Edits to a minibinder against an archaeal chorismate mutase domain

The target is a chorismate mutase domain-containing protein from a Candidatus Bathyarchaeota archaeon.

Target sequence: MYILSGGEVLTQNSELESLRREISAVTFEILDLCKKRLDIARRIAMIKLRANLPIEDPRIERDLKRGVIALCRERNLHEDFCDALLGLLIKESKRVQKEVMEHAYAQREAD

Starting binder: MRQELEGLTIESKTKIGRDPEGRLVVIHHFEARSPDGKEAYVNQGFELTEEEERLSDEEFRRLVERRYREALRQRLEVAKRILYQ

In silico complex, binder last:
Amino acid sequence: MYILSGGEVLTQNSELESLRREISAVTFEILDLCKKRLDIARRIAMIKLRANLPIEDPRIERDLKRGVIALCRERNLHEDFCDALLGLLIKESKRVQKEVMEHAYAQREAD
Amino acid sequence: MRQELEGLTIESKTKIGRDPEGRLVVIHHFEARSPDGKEAYVNQGFELTEEEERLSDEEFRRLVERRYREALRQRLEVAKRILYQ
């Protein structure tokens, strides 16, 4: 009767494996939200293009940073982490907006 | 096109296309980069009038070149405001 030793430990001892799966799932959810954020940025880019507005708006960016840092503190996250994360989000958003603007309406390059 | 203006590196592109309403538009895109690596991306578009759509190729090229020079002057000031705040 070899009911339970190593096999049960491997099966039941998978709390680490379960937590790793959970971290992976949360990571994918973060990427889904990044995609959603970029889709919004694409729509914003078209509005900016039609209105001849720059991609960069320092006032808006400062206001966003202020709000992110405040939330970072409320959630007990390190401010350096939040600042770096926001920087990556803004950088990719700007790259996507440039791409959208340069390919909007274009049937050919003029110059 | 790449050029140096007032301490900034300016890369520019001009694109022609039709907007969703079918109007022919020309868009000048400018990317300004400061020596410290900050960037500003600005653009200036204009819709062609019916008369402008009928221009010869050479007349059209001259129109686009004139509008480019006007846009560059105006958008450079916008870029400086973004980069030097």

All structures and binding changes described here are computed predictions, not experimental observations.

1. The first mutant of the starting binder, which serves as the parent sequence until bettered, carries Ile16→Thr and Arg75→His. Ile16, in strand 2, pairs its backbone with target Gln107 and Arg108 and rests against Ala110, while Arg75, in helix 2, hydrogen-bonds to the backbone of target Asn52. As a result of these edits, much predicted affinity is lost. The mutant cannot be placed reliably on the target. Histidine may be too short to replace arginine, but the two edits cannot be separated.

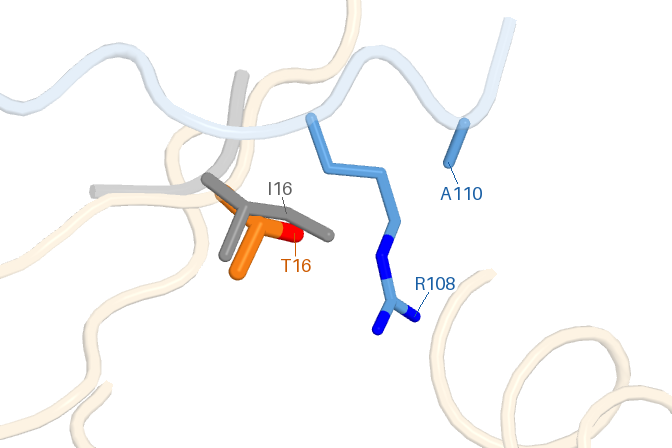
Ile16→Thr near target Arg108 and Ala110, with the old side chain gray, the new one orange and target residues blue. Only one of the repeated predictions is pictured each time, with dashes for its possible hydrogen bonds; only those that persist from model to model count as bonds in the text.

2. The edits are Arg18→Lys, Pro20→Val and Val25→Tyr. All three original residues meet target Tyr105, Arg18 through a backbone hydrogen bond and the others by packing from a loop and strand 3. Swapped into the parent sequence, the changes severely impair predicted binding. No dependable complex emerges, perhaps because a looser loop and a bulkier neighbor disturb the seat for Tyr105.

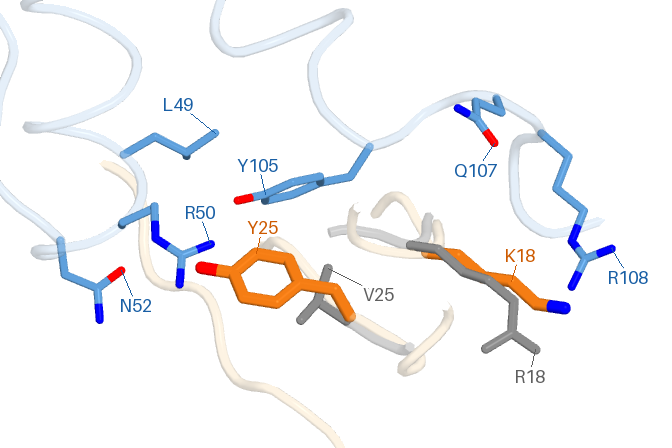
Arg18→Lys and Val25→Tyr with target Leu49, Asn52 and Tyr105.

3. This mutant combines Gln44→Tyr and Ile82→Met. Gln44, in strand 4, only grazes target Asn52, whereas Ile82, in helix 2, lies against target Pro54, Glu56 and Pro58. Set against the parent sequence in predicted binding, the mutant cedes the advantage. Tyr44 remains peripheral, and Met82 keeps two contacts but loses Pro58. Branched isoleucine may fit this surface better than flexible methionine.

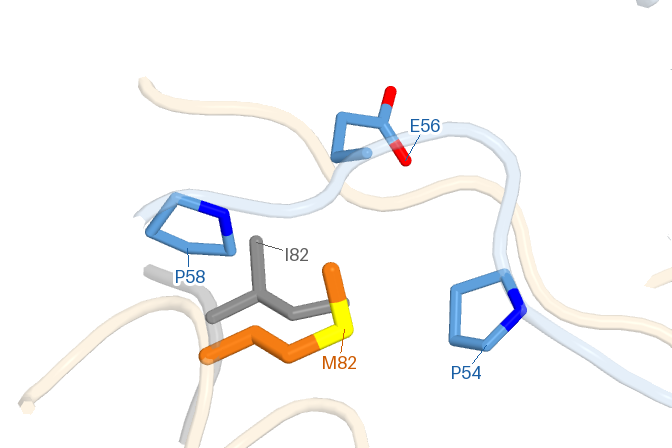
Ile82→Met beside target Pro54, Glu56 and Pro58.

4. Here Gly17→Tyr and Glu21→Asp accompany Ile82→Met. Gly17, in strand 2, skims target Tyr105, Ala106 and Gln107, loop residue Glu21 has no lasting contact, and Ile82 covers the patch around target Pro54. Given these edits, the mutant is expected to fall far short of the parent sequence. Its position on the target is uncertain. Met82 is already suspect, and a rigid ring at 17 may add crowding.

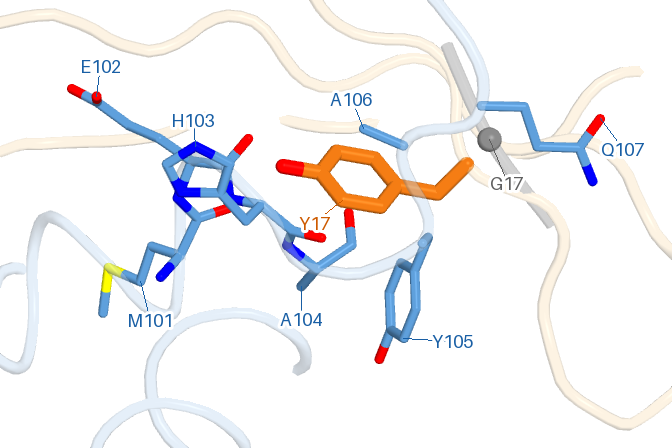
Gly17→Tyr, superimposed on the parent's pose, with target Met101 through Gln107.

5. The edits are Ile16→Trp, Arg18→Trp and Ile27→Tyr. The first two positions pair by backbone with the target's C-terminal segment, and Ile27, in strand 3, contacts target Leu49 and Tyr105. Under these edits, predicted binding is much worse. No credible arrangement is found, and three large aromatic groups may be more than this face can accommodate.

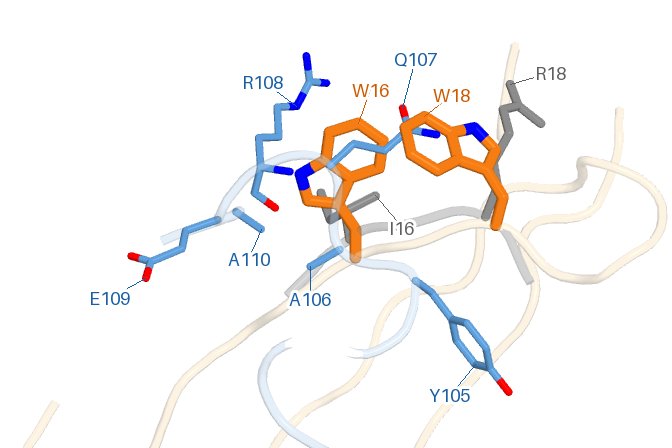
Ile16→Trp and Arg18→Trp, superimposed on the parent's pose, along target Tyr105 through Ala110.

6. This mutant carries Val25→Ile and Tyr41→Lys. Val25 touches target Tyr105. Tyr41, in strand 4, makes backbone hydrogen bonds to target Ile55 and Glu56, nestles among Ile55, Lys98, Met101 and Glu102, and also hydrogen-bonds to Glu102. Versus the parent sequence, the mutant is predicted to be much the weaker binder. It has no reliable pose. Lysine is the likelier cause, since it removes a central ring and brings positive charge near target Lys98.

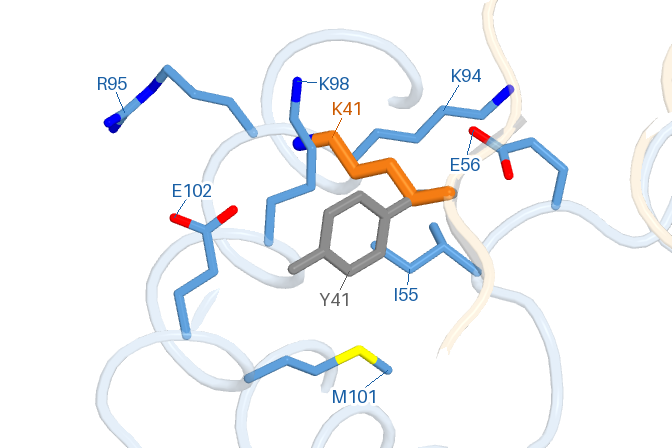
Tyr41→Lys, superimposed on the parent's pose, among target Ile55, Lys98, Met101 and Glu102.

7. The edits are Ala40→Ile and Gln85→Lys. Ala40, in strand 4, brushes target Glu56, while the terminal Gln85 lies on target Pro58 and hydrogen-bonds to Arg62. With these edits, predicted affinity is lost. Ile40 gains packing against Pro54 and Glu56, but Lys85 disengages, plausibly repelled by Arg62. Target Glu102 also loses its packing with binder His29 and its hydrogen bond with Tyr41.

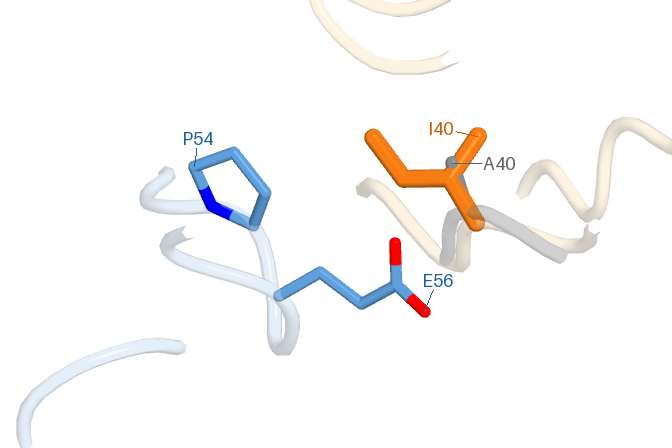
Ala40→Ile beside target Pro54 and Glu56.

8. This mutant combines Ile16→Val, Ile27→Phe and Ile82→Glu. The three isoleucines lie against target Ala110, the Leu49 and Tyr105 pair, and the Pro54 patch, respectively. Introduced into the parent sequence, the changes sharply weaken modelled binding. The complex is left undefined. One plausible liability is Glu82, which would set a carboxylate against two target prolines and the like-charged Glu56.

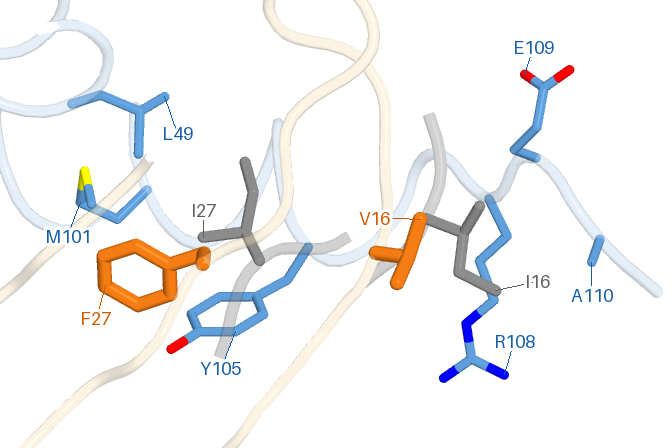
Ile16→Val and Ile27→Phe with target Leu49, Tyr105 and Ala110.

9. The edits are Lys13→Met and Val42→Glu. Lys13, in strand 2, forms a salt bridge with target Glu102, and Val42, in strand 4, rests on target Pro54. In predicted binding, the advantage goes to the parent sequence by a wide margin. The mutant finds no convincing placement. Removing an ion pair or putting charge into a nonpolar contact could each account for this.

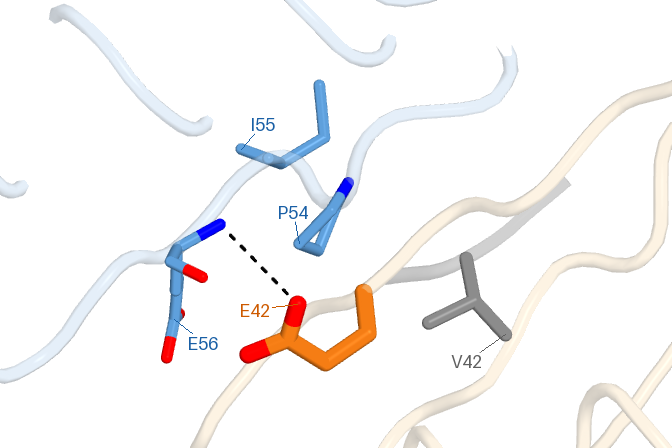
Val42→Glu next to target Pro54, Ile55 and Glu56.

10. This mutant carries Lys15→Arg, Glu21→Gln and Glu39→Asp. Lys15, in strand 2, packs and forms a salt bridge with target Glu109. Glu21 has no regular partner, and Glu39, in strand 4, grazes target Glu56 and Lys98. Given these edits, the mutant is expected to roughly equal the parent sequence, which is retained. Arg15 keeps the bridge and adds packing on Gln107 and a hydrogen bond to the Glu102 backbone, while the other two stay marginal. Conserved charge may explain the tolerance, but the added contacts bring no evident gain.

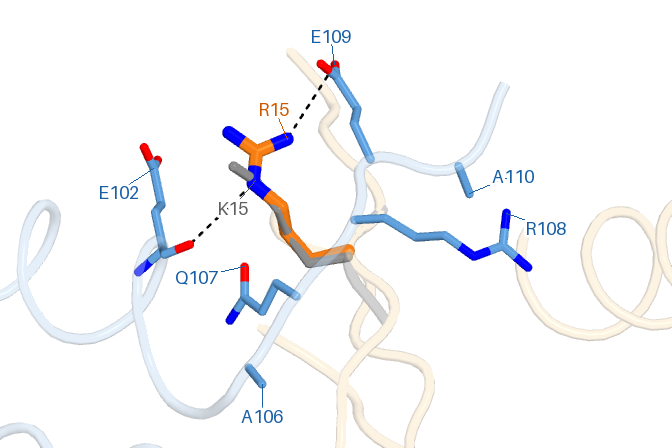
Lys15→Arg with target Glu102, Gln107 and Glu109.

11. The edits are Glu31→Arg and Asn43→Thr. Glu31, in strand 3, pairs with the charge of target Lys98, and Asn43, in strand 4, contacts target Leu49. Under these edits, computed binding is far worse. No trustworthy pose results. Charge reversal at 31 probably turns attraction into repulsion, although Thr43 may contribute.

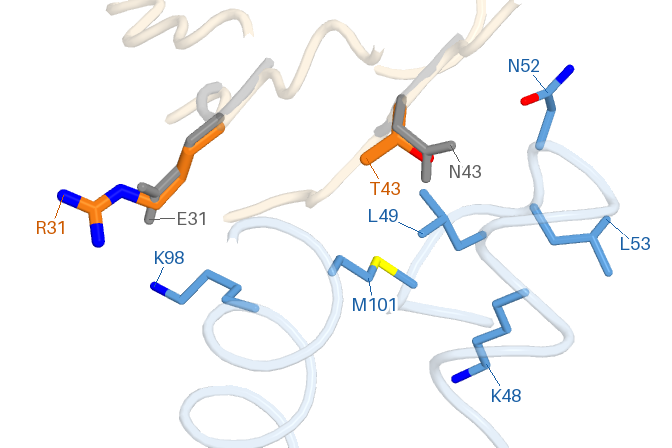
Asn43→Thr and Glu31→Arg, superimposed on the parent's pose, near target Leu49 and Lys98.

12. This mutant combines Lys13→Leu, Glu21→Asn and Ile82→Val. Lys13 bridges to target Glu102, Glu21 is unengaged, and Ile82 spans target Pro54, Glu56 and Pro58. Versus the parent sequence, it is probably a far weaker binder. Its docking is unresolved. As in mutant 9, position 13 loses its charge, and the shorter valine may also underfill the proline patch.

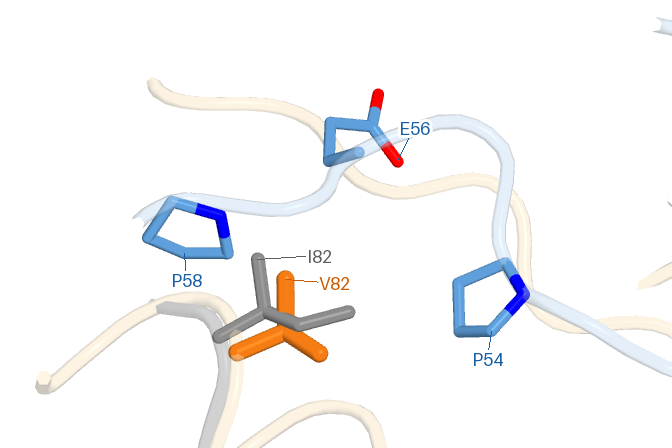
Ile82→Val, superimposed on the parent's pose, beside target Pro54, Glu56 and Pro58.

13. The edits are Arg18→Ala and Glu31→Asp. Arg18 bonds backbone to backbone with target Tyr105, and Glu31 forms the salt bridge to target Lys98. As a result of the edits, predicted affinity drops steeply. No well-defined complex remains. Aspartate may be too short for the bridge and alanine may destabilize the strand, but the contacts do not settle the matter.

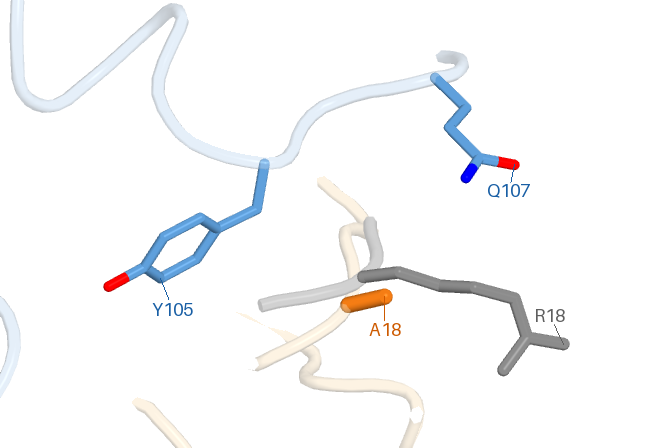
Arg18→Ala, superimposed on the parent's pose, near target Tyr105 and Gln107.

14. This mutant carries Gly17→Arg, His29→Leu and Asn43→Pro. Gly17 skims target Tyr105 through Gln107, His29 in strand 3 lies against target Met101 and Glu102, and Asn43 touches target Leu49. Swapped into the parent sequence, the changes boost predicted binding, and the mutant becomes the new parent. Arg17 hydrogen-bonds to the backbone of target Glu102 and Ala104 and packs along Tyr105 through Gln107. Leu29 keeps the histidine's partners, and Pro43 reaches Leu49, Asn52, Leu53 and Met101. Arginine probably caps free carbonyls at the end of the target helix while proline fills a largely nonpolar hollow, though no edit can be credited alone.

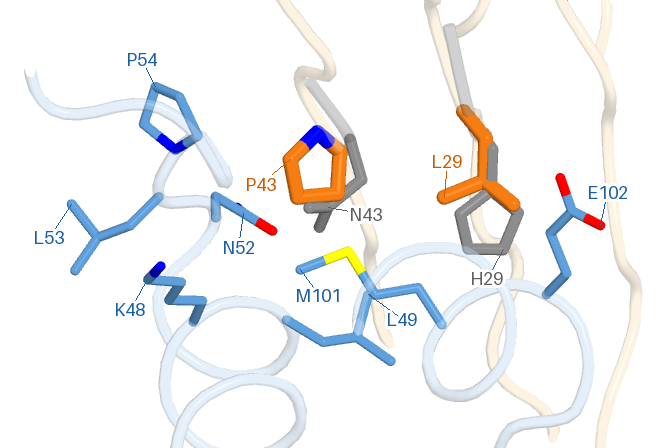
Asn43→Pro and His29→Leu with target Leu49, Asn52, Leu53, Met101 and Glu102.

15. The edits are Gln44→Tyr and Gln85→Trp. In the present parent, Gln44 grazes target Asn52, and Gln85 only lightly touches target Pro58 and Arg62. Against the parent sequence, the predicted advantage goes to the mutant, and both edits are carried forward. Tyr44 stays marginal, while Trp85 lies against Pro58, Arg59 and Arg62. A broad indole suits both proline rings and arginine side chains, making Trp85 the likelier contributor, although it is not tested alone.

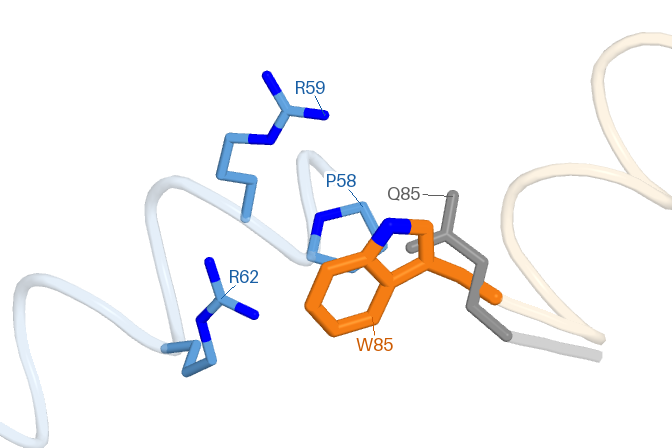
Gln85→Trp with target Pro58, Arg59 and Arg62.

16. This mutant combines Arg17→Gly, Pro43→Ala and Tyr44→Gln. Arg17 bonds to the backbone of target Glu102 and Ala104, Pro43 sits among target Leu49, Asn52, Leu53 and Met101, and Tyr44 brushes Asn52. Given these edits, the mutant is expected to fall well short of the parent sequence. Gln44 now packs on Asn52, but Gly17 and Ala43 make only glancing contacts. Packing of binder Lys13 on Glu102 and of Leu29 on Met101 also disappears, suggesting that the smaller residues loosen the surrounding interface.

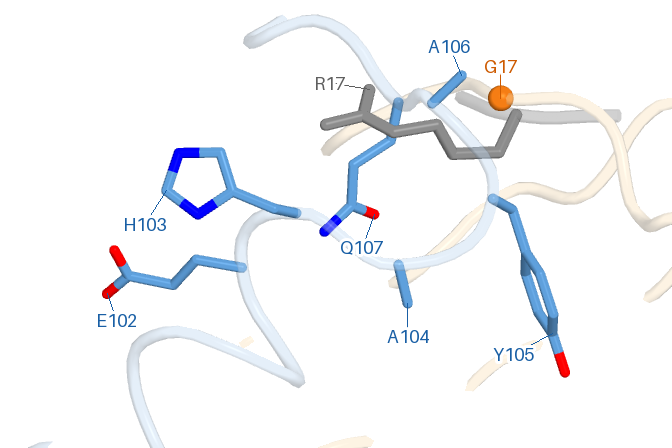
Arg17→Gly beside target Glu102 through Gln107.

17. The edits are Lys13→Gln, Arg17→Ile and Val78→Lys. Lys13 packs and pairs with target Glu102, Arg17 bonds to the nearby target backbone, and Val78, in helix 2, skims target Pro54. Under these edits, predicted binding is much worse. Gln13 loses the salt bridge, and Ile17 packs on Ala104 and Tyr105 without the hydrogen bonds. A new bond from Lys78 to the Asn52 backbone apparently cannot offset losing two cationic groups around Glu102.

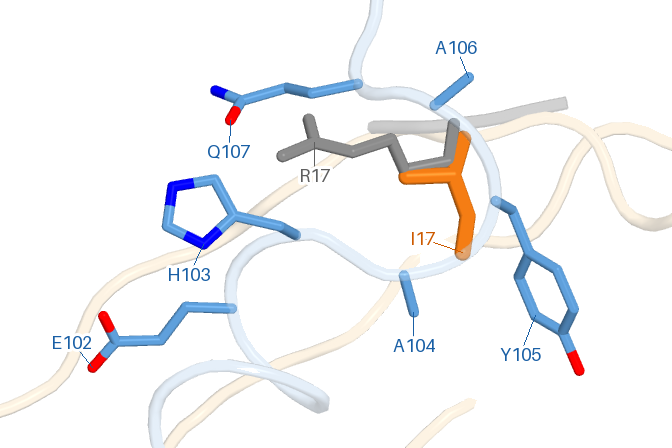
Arg17→Ile beside target Glu102 through Gln107.

The best design overall is mutant 15, which carries Gly17→Arg, His29→Leu, Asn43→Pro, Gln44→Tyr and Gln85→Trp. It has a confidently modelled interface and is predicted to bind far better than the starting binder.

Final sequence: MRQELEGLTIESKTKIRRDPEGRLVVIHLFEARSPDGKEAYVPYGFELTEEEERLSDEEFRRLVERRYREALRQRLEVAKRILYW

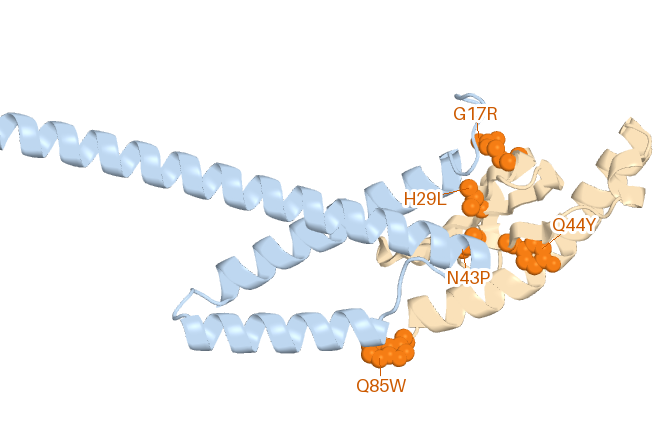
The whole final complex, with the target pale blue, the binder pale orange and side chains that differ from the start as orange spheres.

The predictions favor a nonpolar center on the binder's sheet. Binder Tyr41 pairs with the target backbone at Ile55 and packs against Lys98 and Met101, supported by Leu29 on Met101, Val42 on Pro54 and Pro43 among Leu49, Leu53 and Met101. Binder Asp19, Pro20 and Ile27 seat target Tyr105, while Ile82 and a large aromatic at 85 cover the surface from target Pro54 to Arg62.

Around this center, they favor long, complementary polar side chains: binder Lys13 for target Glu102, Arg17 for the backbone of Glu102 and Ala104, Glu31 and Glu39 for Lys98, and Arg75, alongside the Gly45 backbone, for Asn52. They disfavor designs that remove or reverse these charges, place charge at binder positions 41, 42, 82 or 85, put aromatic bulk at 25 or 27, or shrink 17 and 43. Because every mutant carries several edits, these preferences for individual positions remain inferences.